A phenylalanine on a loop of the target, an SMI1/KNR4 family protein from Stutzerimonas nitrititolerans, offers an aromatic ring amid a largely polar site. The binder is an antibody Fv. All structures and outcomes here come from a computer model and have not been verified by experiment.

Target sequence: MNNWKYAKNNVTEVEIKEVESLSGFLLSDELKKVLIELNNGRPKNNLFDTKKAKGRVFEKLLSINKEDSENIFKTNESLSNQLPENMLALAADPFGNYICINKDQQAFLWLHETSELEATGKTMTGLIDSLYS

Starting design: VH: QVHLVQSGAEVKEPGSSVTVSCKASGGTIYDDAVSWVRQAPGQGLEWMGGIDLFDDTTTSAQRFQGRVTFTADESTTTVYMDLSSLRSDDTAVYYCARAAPYRAPSSGGYLASVFYSWGQGTLVTVSS VL: EIVMTQSPATLSLSSGERATLSCRASRSINGGLAWYQQKPGQAPRLLIYDTSRRYTGFSARFAGSGSGTEFTLTISSLQSEDSAIYYCQQRYGDVHATFGQGTKVEIK

Modelled complex:
Amino acid sequence: MNNWKYAKNNVTEVEIKEVESLSGFLLSDELKKVLIELNNGRPKNNLFDTKKAKGRVFEKLLSINKEDSENIFKTNESLSNQLPENMLALAADPFGNYICINKDQQAFLWLHETSELEATGKTMTGLIDSLYS
Amino acid sequence: QVHLVQSGAEVKEPGSSVTVSCKASGGTIYDDAVSWVRQAPGQGLEWMGGIDLFDDTTTSAQRFQGRVTFTADESTTTVYMDLSSLRSDDTAVYYCARAAPYRAPSSGGYLASVFYSWGQGTLVTVSS
Amino acid sequence: EIVMTQSPATLSLSSGERATLSCRASRSINGGLAWYQQKPGQAPRLLIYDTSRRYTGFSARFAGSGSGTEFTLTISSLQSEDSAIYYCQQRYGDVHATFGQGTKVEIK
Repeated sequence: MNNWKYAKNNVTEVEIKEVESLSGFLLSDELKKVLIELNNGRPKNNLFDTKKAKGRVFEKLLSINKEDSENIFKTNESLSNQLPENMLALAADPFGNYICINKDQQAFLWLHETSELEATGKTMTGLIDSLYS
Repeated sequence: QVHLVQSGAEVKEPGSSVTVSCKASGGTIYDDAVSWVRQAPGQGLEWMGGIDLFDDTTTSAQRFQGRVTFTADESTTTVYMDLSSLRSDDTAVYYCARAAPYRAPSSGGYLASVFYSWGQGTLVTVSS
Repeated sequence: EIVMTQSPATLSLSSGERATLSCRASRSINGGLAWYQQKPGQAPRLLIYDTSRRYTGFSARFAGSGSGTEFTLTISSLQSEDSAIYYCQQRYGDVHATFGQGTKVEIK
């Protein structure tokens, strides 16, 4: 199984409700569990594919605790002019791109260079479960 | 803003050793791998090796094997490069850099990836 | 070991001109090519990763392309702040990184 470093034990269902308020949609129970257990975490097996490219990098989950420096609230605020409505950035790569979800929990890579979205064809939890080395 | 902050310049005698430290400072401070690259005066960039912070696995370029050691202090998020048996052609600016967390199927870590965040550099001068 | 050879050594152009920098690998590489910009007295900055992807903080004037053994960095409208030395870099799986010797870009 995958190994995660730097996950914080500093979030509960309270923070999940704030994320749902931010996004404007509900998260699946499966995703909520991942976000609570692996908040702010960095996976050792960290590669994923999009429909356009292999070997994209999943660096870390953004923190859902607003007190943390690299948190989802600051990140999504900074992207508010660039992401489509009803998209939520949940994770980052090392190059200034973000892994985002839509209301159906489908995962996309948002590319800062072009503002394009690359579909992964997976839910966020499916993507996380499929991370490889 | 996250910065890699390196220790100050050093002047060393031939045959001695040097330790250069590299600490993440500011905002978000999470590194999966740190590599070291040096640059002699007026010359290009030379990769030396690095350390994968997930398991402290190290790799060094062949020309430095036996002379360079990379270590980390996880409690302070500081990485160290120790270079021994210094000679005049070791005079260079030494950079630490965060390597992208990128693994190939045949190994346990990525030490020679792309370097997306660099320290300010540390000049080490070895007297002739 | 893969040797990276850059050309030209120096590229002197007027502001607004198109700059083309070449990087050749001694054998076909896997895992993509990176480009770095280094200004005098500064650390290198990642410019291009994965052959053609721009790192955050760089203008769309910078474009990378290539495959196999031949790679190119293009600056579509050269500006004074683009004066720097540019290095290409390959990674050899997860073992070694090798840099080219650099191309200096100057504004006339």

Binder residues are marked VH or VL and numbered sequentially along each chain; unmarked residues belong to the target. That ring, Phe95, starts out between VH CDR3 and VL, while VH CDR2 meets Lys5, Pro43 and Lys44. Each candidate is compared with the parent sequence, the best design so far.

## Leucine at VL 49

Q: What does the framework edit VL Tyr49Leu do?

A: The candidate is predicted to bind more weakly. The tyrosine rests against target Phe95 and hydrogen-bonds to Asn97, a bond leucine cannot make. The model cannot place this candidate reliably, so the cause is uncertain.

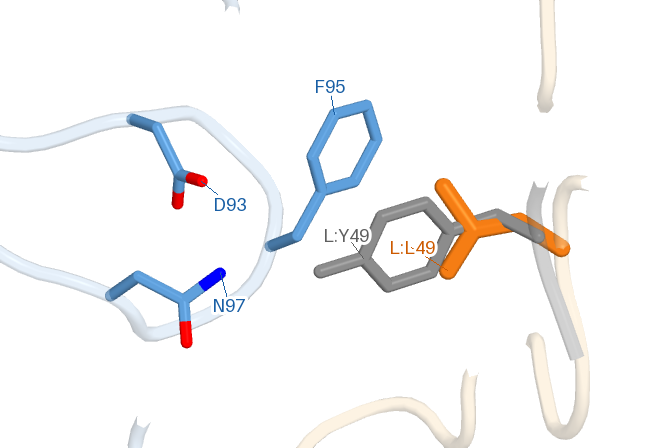
VL Tyr49Leu near target Asp93, Phe95 and Asn97, with the old side chain gray, the new one orange and target residues blue. Throughout, dashed lines are the polar contacts of just the one model drawn; the text counts only contacts that most of the models share.

## VH 30 and VL 49

Q: How does VH Tyr30Pro fare with VL Tyr49Met?

A: Predicted binding is weaker. VH Tyr30 only grazes target Tyr6, while methionine, though flexible and hydrophobic, lacks the hydroxyl that VL Tyr49 offers Asn97. The modelled arrangement is unreliable, and neither edit can be singled out.

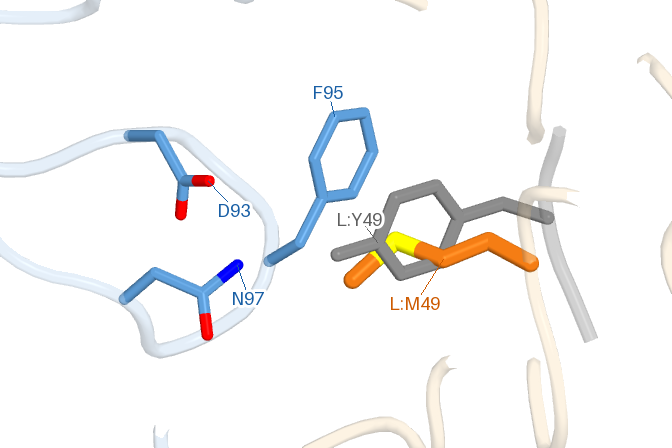
VL Tyr49Met beside target Asp93, Phe95 and Asn97.

## VH 103 and VL 55

Q: What follows from VH Arg103Tyr and VL Tyr55Ala?

A: The pair is expected to bind more weakly. VH Arg103 touches target Ser133 but sits near the like charge of Lys44, and VL Tyr55 leans on Phe95. Losing that ring may outweigh any relief from repulsion, although no trustworthy structure emerges to show it.

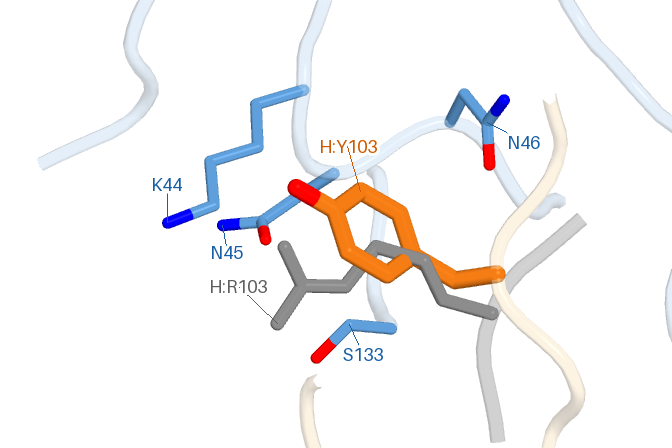
VH Arg103Tyr with target Lys44, Asn45, Asn46 and Ser133.

## A charge reversal in VH CDR1

Q: What is the effect of VH Asp32Arg?

A: This candidate is predicted to bind more tightly, and it becomes the parent sequence. The aspartate has no stable partner, whereas the longer arginine hydrogen-bonds to the backbone of target Lys44. Reaching a backbone oxygen may explain why a positive residue suits a spot beside a lysine.

VH CDR3 also shifts. VH Ala100 gains contact with Pro94, and VH Arg103 with Leu47 and the Ser133 backbone, while VH Pro101 loosens from Asn46 and Val57, and VH Tyr102 from Leu47.

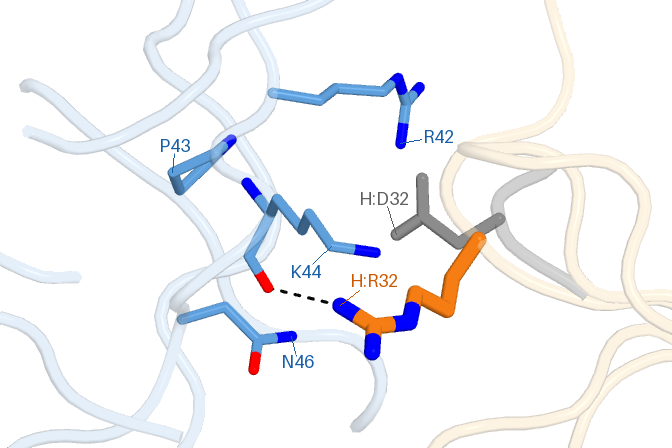
VH Asp32Arg with target Arg42, Pro43, Lys44 and Asn46.

## Two edits in VL CDR2

Q: Where do VL Arg53Met and VL Tyr55Phe lead?

A: Predicted binding is essentially unchanged, so the parent sequence stays. Methionine gives up a salt bridge to target Glu113 and close contact with Leu111, but also removes a positive charge near Arg56; these effects may cancel. Phenylalanine keeps the contact with Phe95, suggesting that the hydroxyl of VL Tyr55 is dispensable.

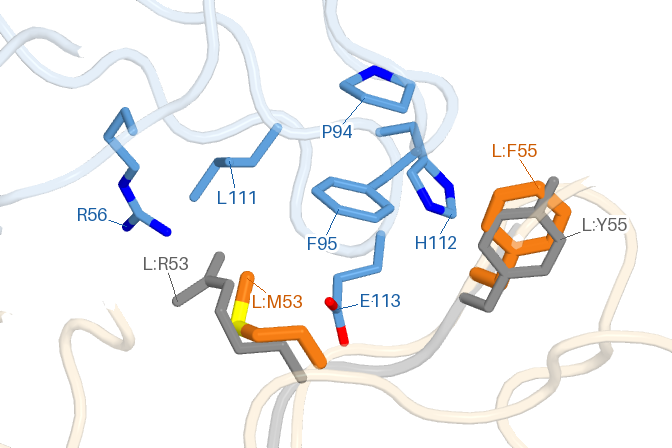
VL Arg53Met and VL Tyr55Phe with target Arg56, Pro94, Phe95, Leu111, His112 and Glu113.

## VH 101 and VL 29

Q: What happens with VH Pro101Ile and VL Ile29Val?

A: Tighter binding is predicted, and both edits are carried forward. The contacts do not explain why. VH 101 only brushes target Leu47 and Val57 before and after, and VL 29 has no lasting contact. VL Arg53 even loses its salt bridge to Glu113, and VL Arg54 a backbone hydrogen bond to the same residue.

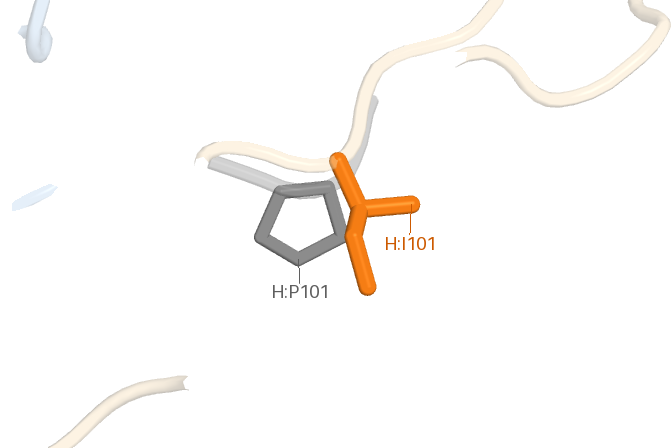
VH Pro101Ile, with no target residue close enough to be drawn.

## The two ends of VH CDR3

Q: How do VH Arg98Asn and VH Tyr116Trp affect the complex?

A: The model predicts much weaker binding. In the parent sequence both residues engage target Glu59, the arginine through a salt bridge and the tyrosine through a hydrogen bond. Asparagine makes no stable contact, and tryptophan lies against Glu59 and Pro94 without that hydrogen bond. Depriving the carboxylate of these partners plausibly costs more than is gained by removing a positive charge near Arg42.

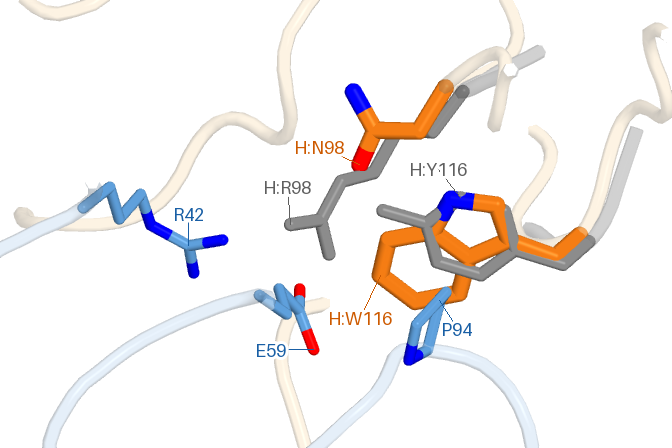
VH Tyr116Trp and VH Arg98Asn with target Arg42, Glu59 and Pro94.

## VH 28 and VL 54

Q: What about VH Thr28Arg with VL Arg54Asn?

A: Together they are predicted to bind more weakly. Asparagine retains the backbone hydrogen bond to target His112 but loses the packing and salt bridge with Glu113, a plausible cause. VH 28 also loses its faint contact with Arg42. Elsewhere, VH Phe54 gains a backbone hydrogen bond to Lys5, and VH Tyr102 leaves Phe95.

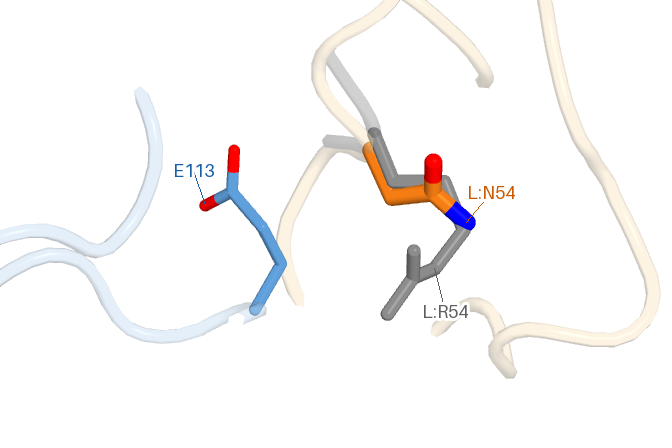
VL Arg54Asn beside target Glu113.

## VH 26 and VL 49

Q: What does VL Tyr49Leu do in the current parent sequence, alongside VH Gly26Tyr?

A: Predicted binding hardly moves, and neither edit is kept. Leucine still touches target Phe95, without the bond to Asn97, and the new VH tyrosine finds no steady partner. VL Arg54 regains its backbone hydrogen bond to Glu113, while VH Tyr102 loses Phe95. The cost of replacing VL Tyr49 therefore seems to depend on the surrounding sequence.

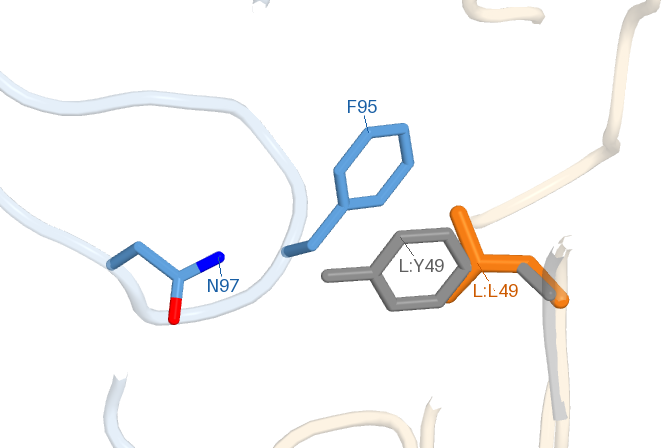
VL Tyr49Leu with target Phe95 and Asn97.

## Leucines in VH

Q: What comes of VH Phe54Leu and VH Arg103Leu?

A: Binding is expected to weaken. The phenylalanine spans target Lys5, Pro43 and Lys44, but leucine reaches only Lys44. At VH 103, leucine still touches Gly55 but loses Leu47 and the hydrogen bonds to the Gly55 and Ser133 backbones. VH Arg32 also lets go of the Lys44 backbone, so several losses could contribute.

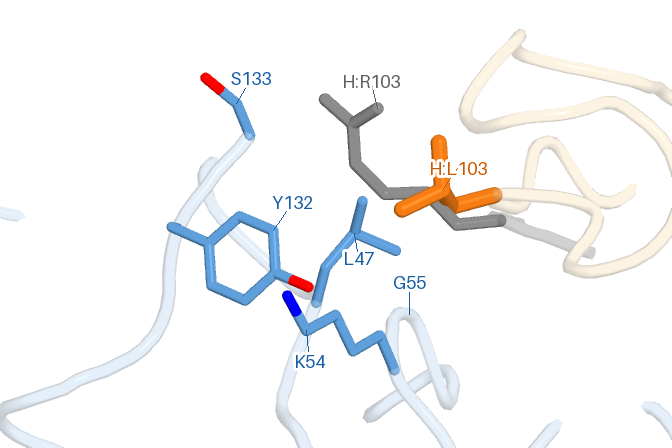
VH Arg103Leu with target Leu47, Lys54, Gly55, Tyr132 and Ser133.

## VH 55 and VH 102

Q: How does the model respond to VH Asp55Asn and VH Tyr102Arg?

A: It predicts weaker binding, which the contacts alone do not explain. Asparagine hydrogen-bonds to target Lys44, which the aspartate only skims, and arginine touches Val57 and Phe95 just as tyrosine does. Losing a negative charge near a lysine, or placing a positive one against hydrophobic residues, may be responsible.

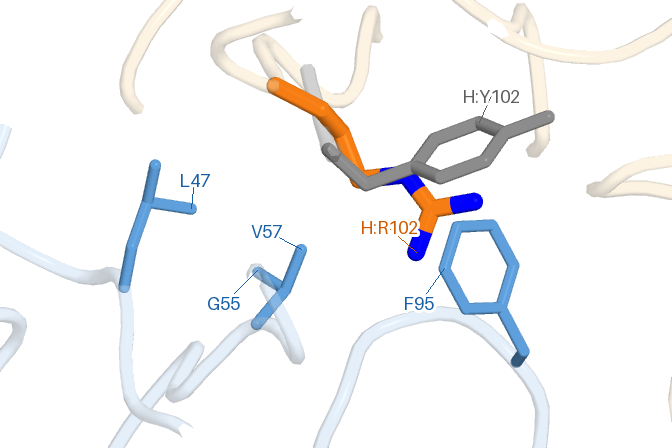
VH Tyr102Arg with target Leu47, Gly55, Val57 and Phe95.

## VH 54 and VH 98

Q: What is the result of VH Phe54Glu with VH Arg98Tyr?

A: The candidate is predicted to bind far more weakly. Glutamate touches target Lys44 without forming a salt bridge and abandons Lys5 and Pro43, while tyrosine loses the salt bridge to Glu59. New hydrogen bonds from VL Arg54 to Glu113 do not make up the difference. Both large declines involve replacing VH Arg98, which suggests that it matters, though it is never edited alone.

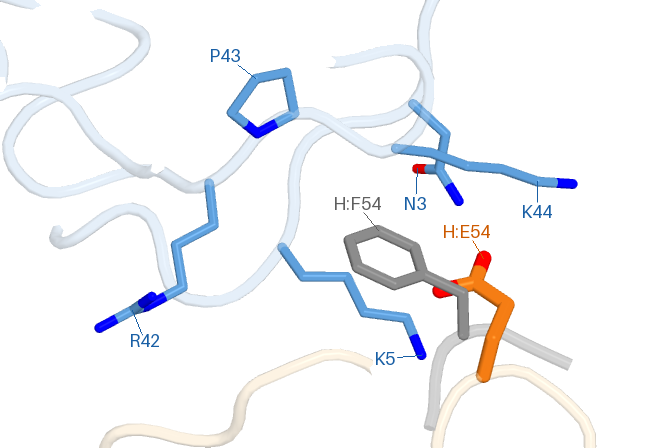
VH Phe54Glu with target Asn3, Lys5, Arg42, Pro43 and Lys44.

## VH 30 and VH 100

Q: What do VH Tyr30His and VH Ala100Val bring?

A: Predicted binding tightens, making this the new parent sequence. Histidine trades a backbone hydrogen bond to target Tyr6 for one to Arg42 and nestles against both residues. Valine keeps Phe95 and exchanges Pro94 for Val57, a natural hydrophobic partner. Either edit could be responsible.

VH Phe54 also gains a backbone hydrogen bond to Lys5, and VL Arg53 recovers its salt bridge to Glu113. Contacts lapse between VH Tyr102 and Phe95, VH Arg103 and Leu47, and VL Thr56 and Gly96.

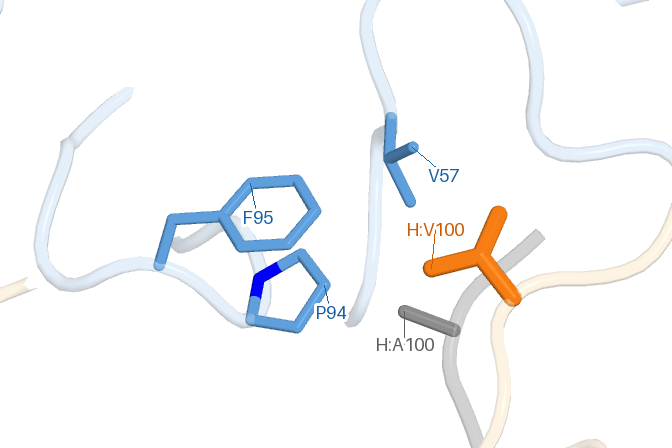
VH Ala100Val with target Val57, Pro94 and Phe95.

## Proline in VL CDR3

Q: What does VL His96Pro change?

A: The candidate is predicted to bind more tightly, and the edit is kept. Neither residue has a persistent contact with the target. Proline might steady the loop, but the contacts offer no explanation.

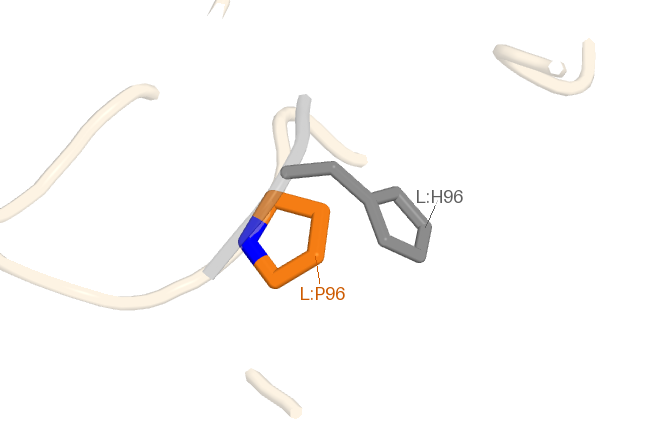
VL His96Pro, with no target residue near enough to be drawn.

## VH 30 and VH 114

Q: How do VH His30Phe and VH Val114Thr fare?

A: Weaker binding is predicted, so the parent sequence stands. Phenylalanine makes only glancing contact with target Tyr6 and Arg42, and the backbone hydrogen bond disappears. Threonine still touches Phe95 but brings a polar group to the ring. Either could be costly, even though VH Arg98 regains its salt bridge to Glu59.

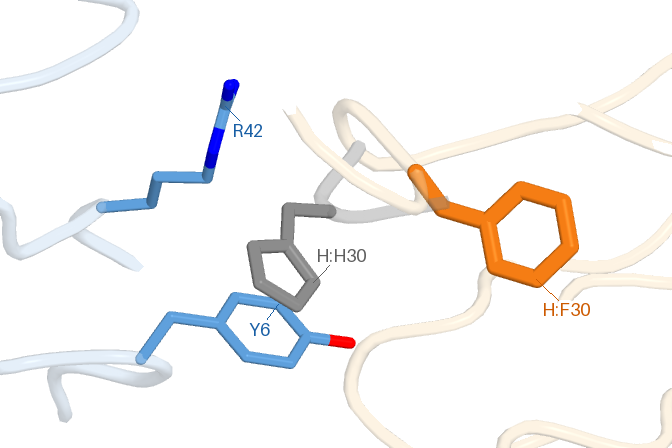
VH His30Phe with target Tyr6 and Arg42.

## The best design and what the target wants

The best design carries VH Tyr30His, Asp32Arg, Ala100Val and Pro101Ile, with VL Ile29Val and His96Pro. It is predicted to bind far more tightly than the starting design, with a confidently modelled interface.

Final design: VH: QVHLVQSGAEVKEPGSSVTVSCKASGGTIHDRAVSWVRQAPGQGLEWMGGIDLFDDTTTSAQRFQGRVTFTADESTTTVYMDLSSLRSDDTAVYYCARAVIYRAPSSGGYLASVFYSWGQGTLVTVSS VL: EIVMTQSPATLSLSSGERATLSCRASRSVNGGLAWYQQKPGQAPRLLIYDTSRRYTGFSARFAGSGSGTEFTLTISSLQSEDSAIYYCQQRYGDVPATFGQGTKVEIK

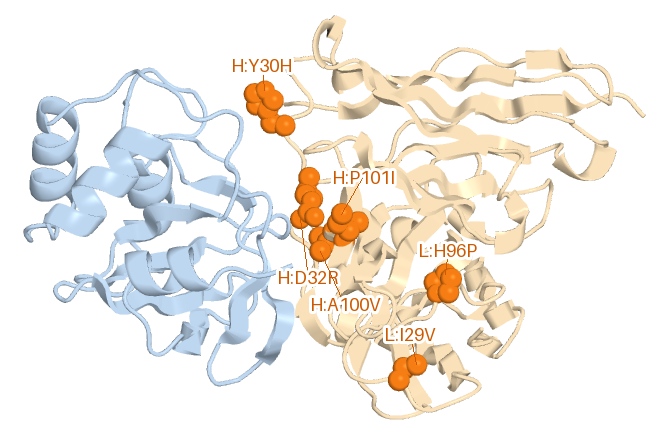
The final complex, with the target pale blue, the binder pale orange and side chains that differ from the start as orange spheres.

The predictions favor aromatic and hydrophobic side chains around target Phe95, supplied by VH Val114 and Tyr116 and VL Leu46, Tyr49 and Tyr55, with VH Val100 against Val57. Along target Arg42 to Lys44, they favor histidine at VH 30, an arginine that reaches the backbone from VH 32, a broad ring at VH 54 and an acid at VH 55. VL Arg54 suits Glu113, and VH Arg103 suits Ser133. VL Arg53 pairs with Glu113, Glu116 and Glu118, although it appears replaceable.

The predictions argue most against replacing VH Arg98, even though its salt bridge to Glu59 is absent from the final model. They also discourage removing the rings at VH 54 and VL 55 or the charge at VL 54. These cautions all rest on paired edits, so each position's share remains uncertain.